The binder covered a largely hydrophobic face of β-strands, together with the helices and loops at its edges, on a DUF4446 domain-containing protein from Caldisalinibacter kiritimatiensis.

Target sequence, possibly a single domain of the protein: MKNVKNELVNIKEYCKDIDSRLKLSVQKVGIIRYNAFDDMGSDLSFSIALLDENLNGVVISTIFGRNESNTYAKPIIEGKSKYNLSVEELQAIDKAKENGMSSRIATRVS

Starting minibinder, 89 residues: SPTRREIIRRLVKLIAEAAEEEGFEDPPLVAVAVAFAIARMLRRQYGVSKETAERYLRLAGEVTEEETGELSPRAERVFRSGLKRLRRQ

This is the structural model for those sequences.
Amino acid sequence: MKNVKNELVNIKEYCKDIDSRLKLSVQKVGIIRYNAFDDMGSDLSFSIALLDENLNGVVISTIFGRNESNTYAKPIIEGKSKYNLSVEELQAIDKAKENGMSSRIATRVS
Amino acid sequence: SPTRREIIRRLVKLIAEAAEEEGFEDPPLVAVAVAFAIARMLRRQYGVSKETAERYLRLAGEVTEEETGELSPRAERVFRSGLKRLRRQ
């Protein structure tokens, strides 16, 4: 009884927490473009880090194929993940850290 | 507290601005692709219902069009493919 109820509550609360973090606290965004396939919609292939000021959030990689995109999301906690991160995912996180001045992005030339 | 639509609008703007700065030719396409990735993560990793994940993606697509104008044919295809893939599961 407690086991099932606790699992349901934990899942619901975790989903709320993730949603809230992504929607309310994302302050640092870094994106790396790369060519997964040189001549086949390569501009869509990217890794993007969406992080709060504590470097908690998510890194997402999308590789565009002909019929469908393949996407992978990895949670980030304090700038690290329990999953292996690709070079591009690490670069996206590093770029998001540099954009830790994200409130200043609007004051840049663009 | 901001509404769910306003929160998603902030995310869409941040993503599109980052994509534009990185030189993407179609920043709204990036925003839609990211929205699908988040919706799929919520479904597969966090057990969010199919209906909730679909509603998130629909709202993100609507907000993206409001912020950037009509989606390109490619962005529209990615959006609709994302909806179909969420519905199958």

Every structure and effect on binding described here was computed, not measured.

In the starting model, the binder's first two helices lay across target residues Phe46, Ile48, Leu50 and Ile60, while its fourth helix reached the target's Phe64 and Ser69. Each mutant was made from, and compared with, the best design up to that point, called the reference. Residues belong to the binder unless assigned to the target.

## Mutant 1: Arg10 and Arg40

Lysine in place of Arg10 and asparagine in place of Arg40 left predicted binding about the same. Arg10, in helix 1, had hydrogen-bonded to the backbone of target Val26, whereas lysine only brushed that loop. In helix 2, asparagine gave up Arg40's faint contacts with target Ser69 and Thr71. These losses carried no apparent net cost, and the starting design remained the reference.

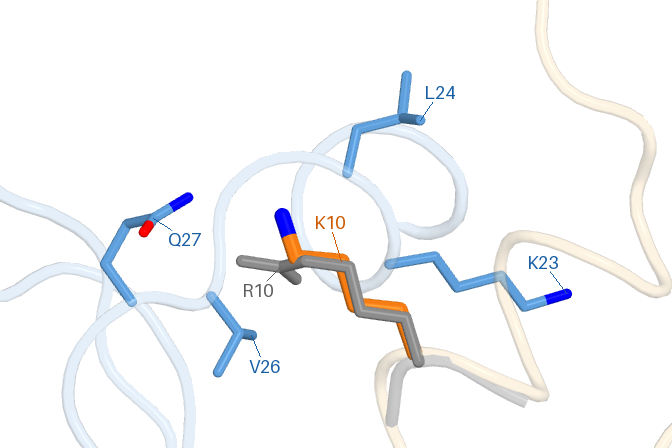
Lysine (orange) in place of Arg10 (gray), with target Lys23, Leu24, Val26 and Gln27 in blue. Only one of the repeated predictions is pictured each time, with dashes for its possible hydrogen bonds; only those that persist from model to model count as bonds in the text.

## Mutant 2: Leu11

Asparagine in place of Leu11 was predicted to improve binding. The leucine, in helix 1, had rested against target Leu22, and the asparagine lay against target Val26 instead. A compact amide may suit this loop, with its accessible backbone groups, better than a purely hydrophobic side chain. This mutant became the reference.

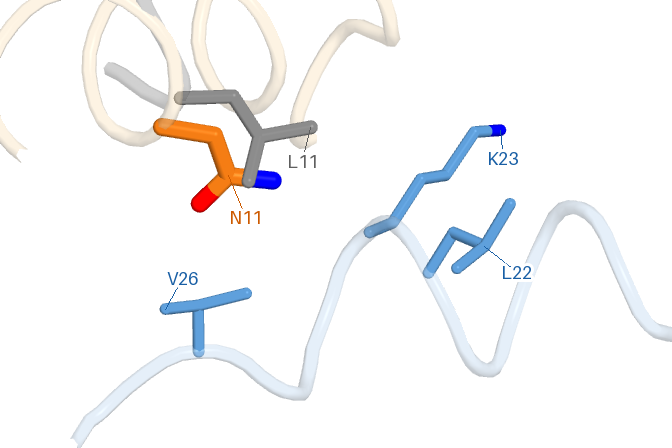
Asparagine in place of Leu11, beside target Leu22, Lys23 and Val26.

## Mutant 3: Ile7, Ala37 and Arg74

With leucine in place of Ile7, threonine in place of Ala37 and glutamine in place of Arg74, predicted binding was much weaker. Position 7 lost its packing against target Lys23, the binder shifted, and Arg10 lost its hydrogen bond to the target backbone. Thr37 met target Ile60 and Thr71 as alanine had, and position 74 stayed marginal. The branched threonine may have crowded helix 2 against the strands, but its effect could not be separated from the others. No swap was kept.

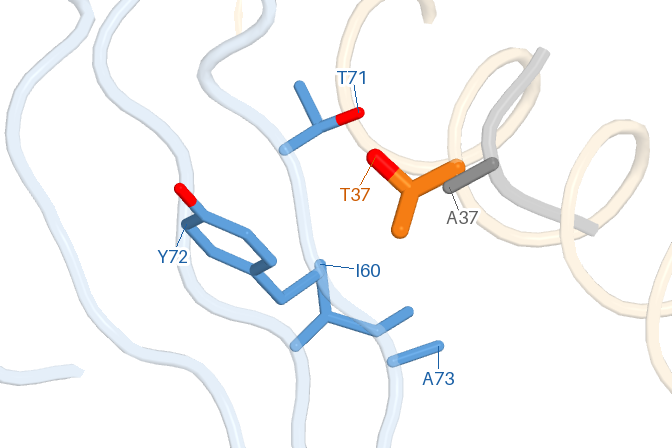
Threonine in place of Ala37, with target Ile60, Thr71, Tyr72 and Ala73.

## Mutant 4: Val34 and Arg85

Phenylalanine in place of Val34, together with lysine in place of Arg85, was predicted to impair binding severely. The mutant could not be placed reliably on the target and was discarded. Val34 had fitted against target Phe46, Ile48 and Ile60, and Arg85, in helix 4, had hydrogen-bonded to the backbone of target Ser69. An aromatic ring was plausibly too large for the valine's site, although the shorter reach of lysine may also have mattered.

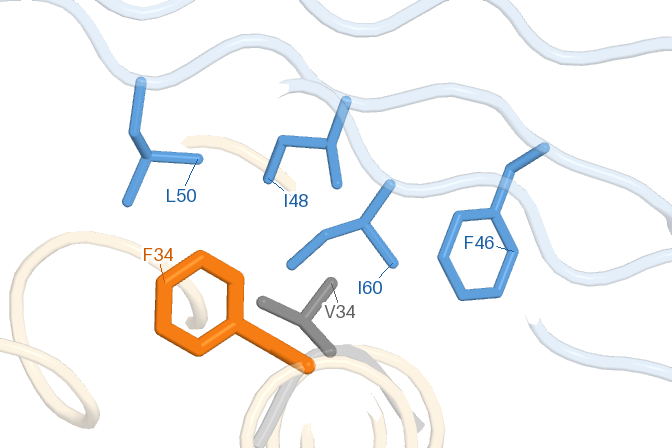
Phenylalanine in place of Val34, with target Phe46, Ile48, Leu50 and Ile60.

## Mutant 5: Asn11, Glu22 and Leu29

Arginine in place of Asn11, leucine in place of Glu22 and lysine in place of Leu29 gave far weaker predicted binding. No dependable model of the complex emerged, so only the former contacts offered clues. Glu22 had lain on target Ile31 and formed a salt bridge with target Lys95, a pairing that leucine cannot make. The other swaps put long, positive side chains where neutral ones had met target Val26 and Phe64. Any of the three could have contributed, and the reference stood.

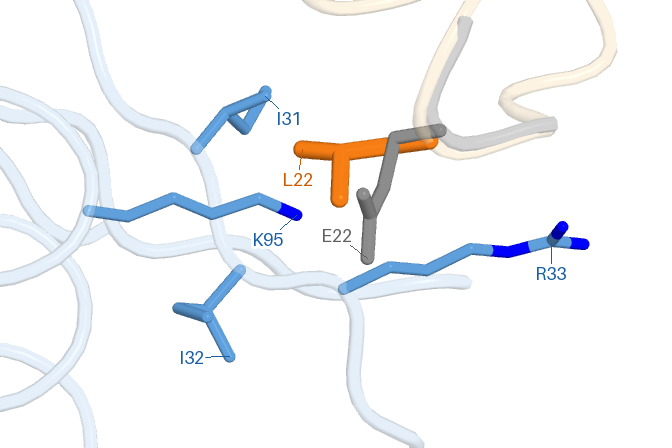
Leucine in place of Glu22, with the mutant overlaid on the reference pose near target Ile31, Arg33 and Lys95.

## Mutant 6: Gly23 and Met41

Aspartate in place of Gly23 and glutamate in place of Met41 were predicted to impair binding greatly. Gly23, in the loop after helix 1, had made a backbone hydrogen bond to target Arg33, which aspartate did not retain. Met41 had covered target Val58, Ala73 and Pro75, whereas glutamate only grazed the alanine. A charge probably suited that nonpolar patch poorly, and the loop may have depended on glycine's backbone freedom. Both swaps were dropped.

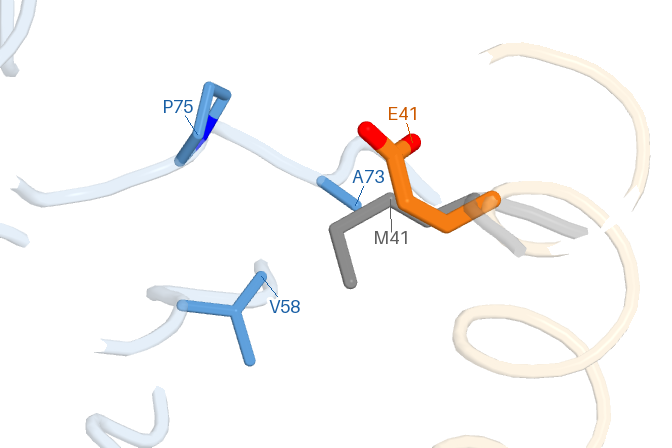
Glutamate in place of Met41, with target Val58, Ala73 and Pro75.

## Mutant 7: Ala18 and Leu29

With valine in place of both Ala18 and Leu29, predicted binding was weaker. Val18 kept alanine's contact with target Val29, but the shorter side chain at binder position 29 no longer reached target Phe64. Elsewhere, Leu14 gained packing against target Val29, and Glu22 a backbone hydrogen bond to target Arg33. The lost contact with the aromatic ring may have outweighed these gains, or position 18 may have been crowded. The reference was unchanged.

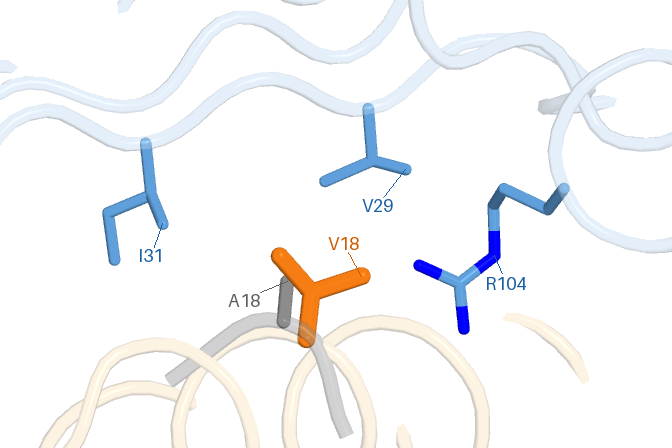
Valine in place of Ala18, near target Val29, Ile31 and Arg104.

## Mutant 8: Arg4

Tyrosine in place of Arg4 weakened predicted binding and was not retained. In the reference, this arginine near the start of helix 1 formed a salt bridge with target Asp19, which tyrosine scarcely reached. The swap seemed to remove a favorable charge pair without supplying any packing in return.

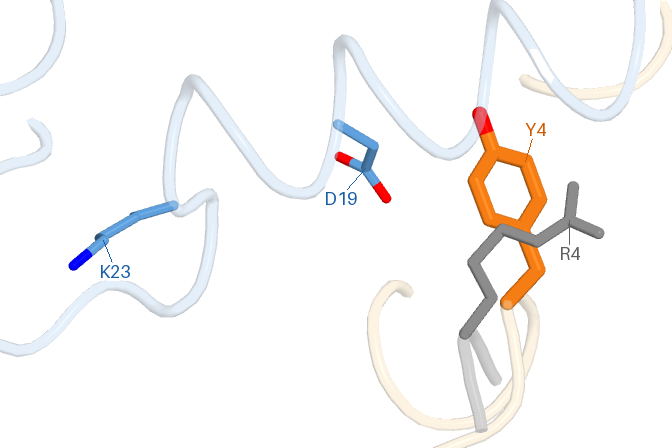
Tyrosine in place of Arg4, with target Asp19 and Lys23.

## Mutant 9: Asn11, Leu14 and Arg74

Leucine in place of Asn11, lysine in place of Leu14 and glutamine in place of Arg74 were together predicted to impair binding. Leu11 contacted target Val26 and Leu50, and Ala33 gained contact with target Thr62. Lys14 still lay against target Val26 and added a hydrogen bond to its backbone, while Arg10 lost its own. Gln74 remained peripheral. The contacts did not explain the decline, although it agreed with the earlier preference for asparagine over leucine at position 11. The mutant was set aside.

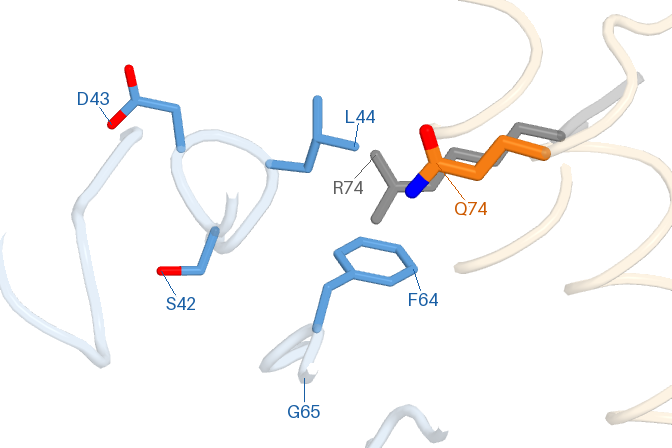
Glutamine in place of Arg74, near target Ser42, Asp43, Leu44, Phe64 and Gly65.

## Mutant 10: Arg40, Tyr46 and Arg74

The mutant carrying tyrosine in place of Arg40, glutamine in place of Tyr46 and serine in place of Arg74 had weaker predicted binding. Position 40 lost a hydrogen bond to the backbone of target Thr71, and Ser74 made no lasting contact. Gln46 exchanged the ring's packing against target Tyr14 and Cys15 for a hydrogen bond to target Arg21, while Ile38 parted from target Ile60. Reduced packing along helix 2 was a plausible cause, and none of the swaps was carried forward.

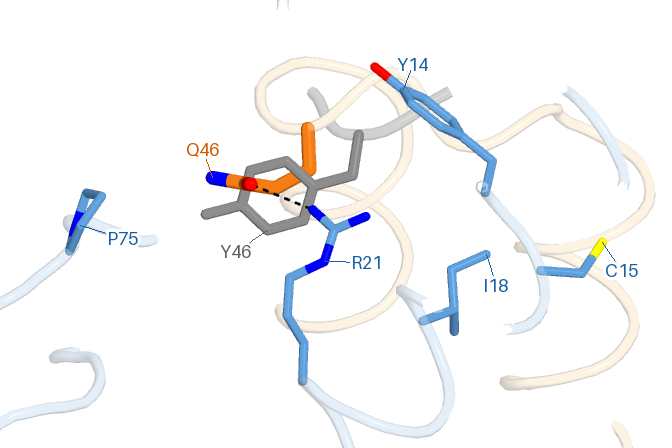
Glutamine in place of Tyr46, with target Tyr14, Cys15, Ile18, Arg21 and Pro75.

## Mutant 11: Thr52

Aspartate in place of Thr52 made no appreciable difference to predicted binding. Neither residue at this helix 3 position touched the target consistently, which probably explained why the added charge was tolerated. The reference kept its threonine.

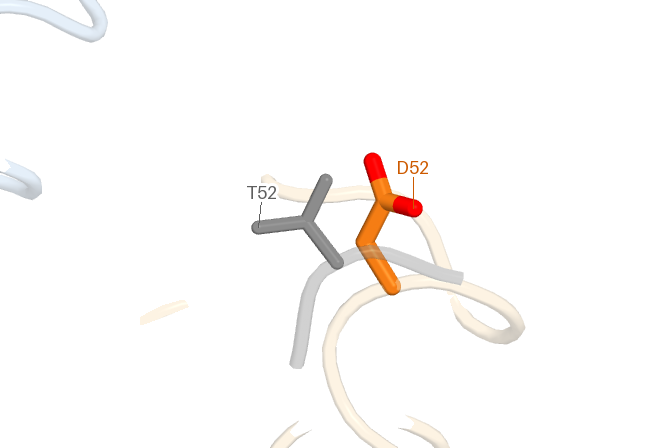
Aspartate in place of Thr52, with no target residue near enough to be drawn.

## Mutant 12: Glu21 and Val30

With arginine in place of Glu21 and isoleucine in place of Val30, predicted binding was essentially unchanged. The charge reversal removed a salt bridge to target Arg104, leaving only a glancing contact with target Asn99. Isoleucine sat against target Phe46 as valine had. Either the salt bridge contributed little or the larger hydrophobic residue offset its loss. Neither swap was adopted.

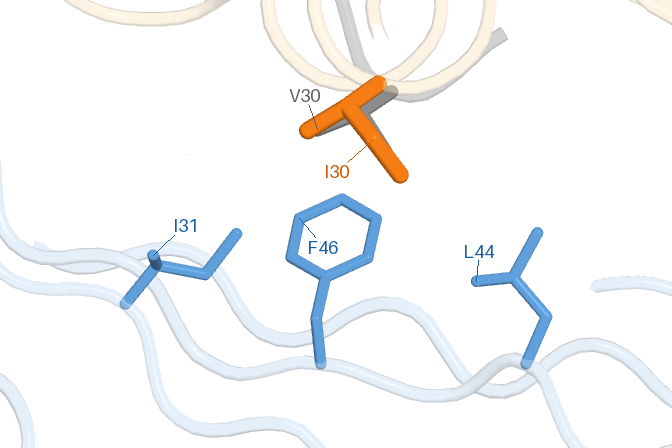
Isoleucine in place of Val30, with target Ile31, Leu44 and Phe46.

## Mutant 13: Ala37 and Val78

Glycine in place of Ala37 and aspartate in place of Val78 produced stronger predicted binding. Alanine had pressed against target Ile60 and Thr71, which glycine only skimmed, and position 78, in helix 4, touched target Phe64 lightly both before and after. The contacts showed no obvious gain. Removing the methyl group might have eased the fit of helix 2, consistent with the threonine-containing mutant, but aspartate could equally have been responsible. Both swaps entered the reference.

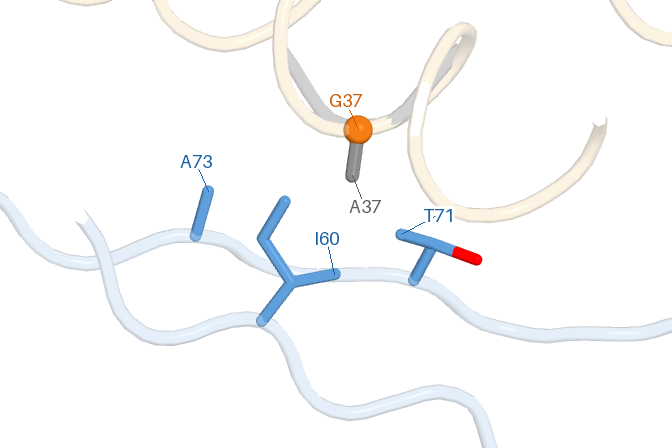
Glycine in place of Ala37, opposite target Ile60, Thr71 and Ala73.

## Mutant 14: Val34, Arg40 and Tyr46

Alanine in place of Val34, asparagine in place of Arg40 and phenylalanine in place of Tyr46 were predicted to impair binding. Alanine gave up most of valine's contact with target Phe46, Ile48 and Ile60, and position 40 lost a faint contact with target Thr71. The binder's new Phe46 lay against target Arg21 and Pro75, without the tyrosine's backbone hydrogen bond to target Tyr14 or its packing against target Tyr14 and Ile18. An underfilled site at position 34 was a likely contributor, though not an isolated one. The reference was retained.

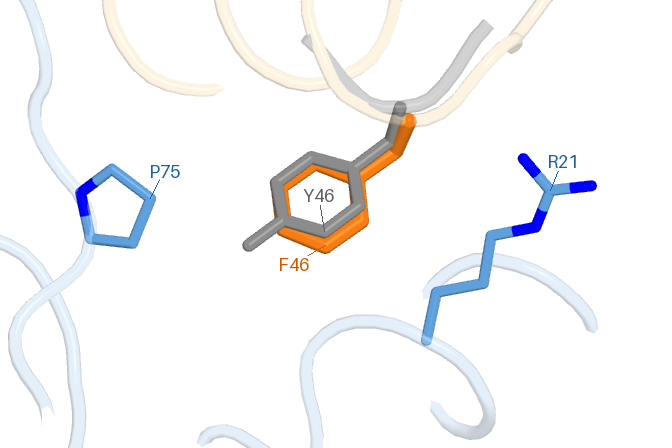
Phenylalanine in place of Tyr46, with the reference binder overlaid on the new pose beside target Arg21 and Pro75.

## Mutant 15: Arg4, Ala33 and Arg40

With leucine in place of Arg4, asparagine in place of Ala33 and methionine in place of Arg40, predicted binding was stronger. Arg4 had no salt bridge in this reference and hardly reached target Leu22, whereas leucine settled against target Leu22 and Lys23. Asn33 kept contact with target Phe46 and extended it to target Thr62, while Met40 made only light contacts. Arg74 gained a hydrogen bond to target Ser69, although Tyr46 lost packing against target Ile18 and Pro75. The added packing at positions 4 and 33 may have helped, but no swap could be credited alone. All three were carried forward.

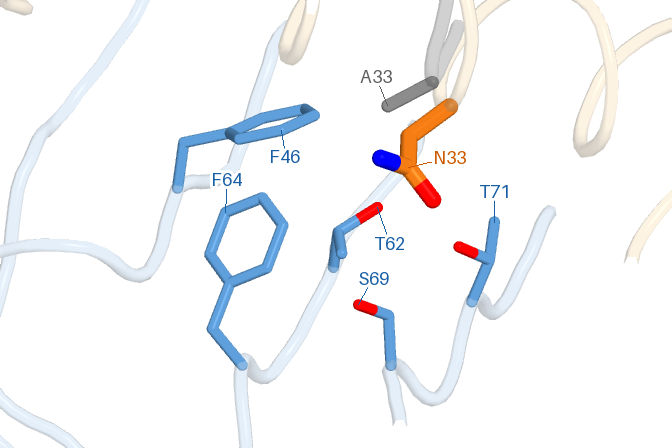
Asparagine in place of Ala33, with target Phe46, Thr62, Phe64, Ser69 and Thr71.

## Mutant 16: Ile15

Arginine in place of Ile15 was predicted to impair binding. Isoleucine had seated helix 1 on target Ile48 and Leu50, with which arginine made little contact. The binder shifted, and although Met40 gained packing against target Thr71, Leu4 and Ile7 left target Lys23 and Arg10 lost its hydrogen bond to target Val26. The hydrophobic patch apparently could not accommodate a long, charged side chain, and the swap was rejected.

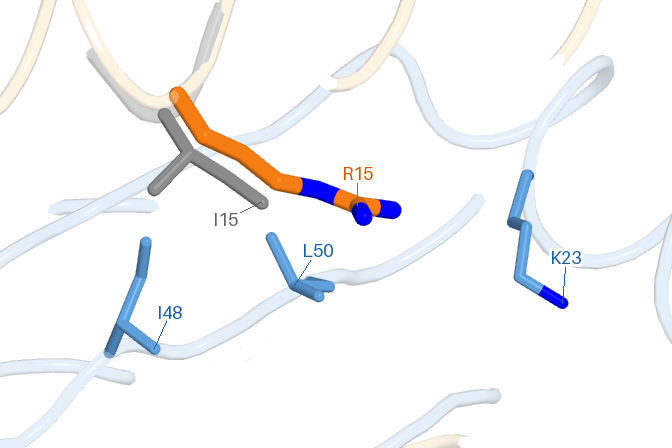
Arginine in place of Ile15, with target Lys23, Ile48 and Leu50.

## Best design and target preferences

Mutant 15 was the best design, with predicted binding far stronger than at the start. It carried Leu4, Asn11, Asn33, Gly37, Met40 and Asp78.

Final sequence: SPTLREIIRRNVKLIAEAAEEEGFEDPPLVAVNVAFGIAMMLRRQYGVSKETAERYLRLAGEVTEEETGELSPRAERDFRSGLKRLRRQ

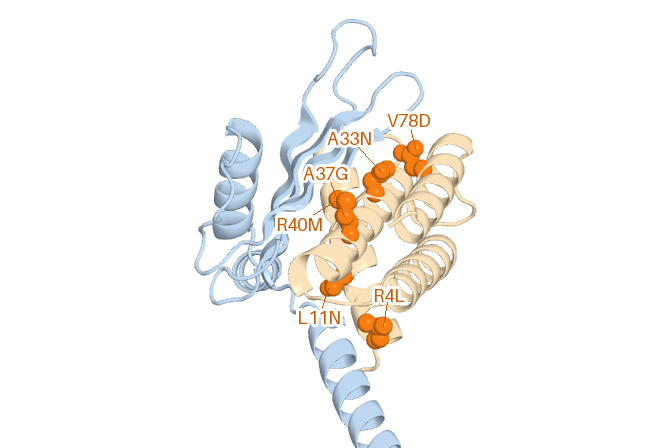
The final complex, with the target in pale blue, the binder in pale orange and side chains that differ from the start as orange spheres.

The predictions favored a hydrophobic center. Ile15 covered target Ile48 and Leu50; Phe24, Val30 and Val34 gathered around target Phe46; Leu29 reached target Phe64; and Met41 lay on target Val58 and Pro75. Size appeared to matter, with valine preferred at position 34, leucine at 29 and a very small residue at 37, although this evidence came from combined swaps.

At the edges, the predictions favored a mix of packing and hydrogen bonds. Leu4 and Ile7 lay against target Lys23. Asn11, the only swap to improve predicted binding alone, hydrogen-bonded to the backbone of target Leu24 in the final model. Glu22 paired with target Lys95, Gly23 bonded to target Arg33, and Arg74, Asp78 and Arg85 all hydrogen-bonded to target Ser69. Positions 10, 21, 30 and 52 tolerated the swaps tried.

The predictions disfavored arginine at position 15 and tyrosine at 4. With less certainty, they also argued against a charge at 29 or 41, a long or hydrophobic residue at 11, extra bulk at 34 or 37, and the loss of Glu22, Gly23 or Tyr46.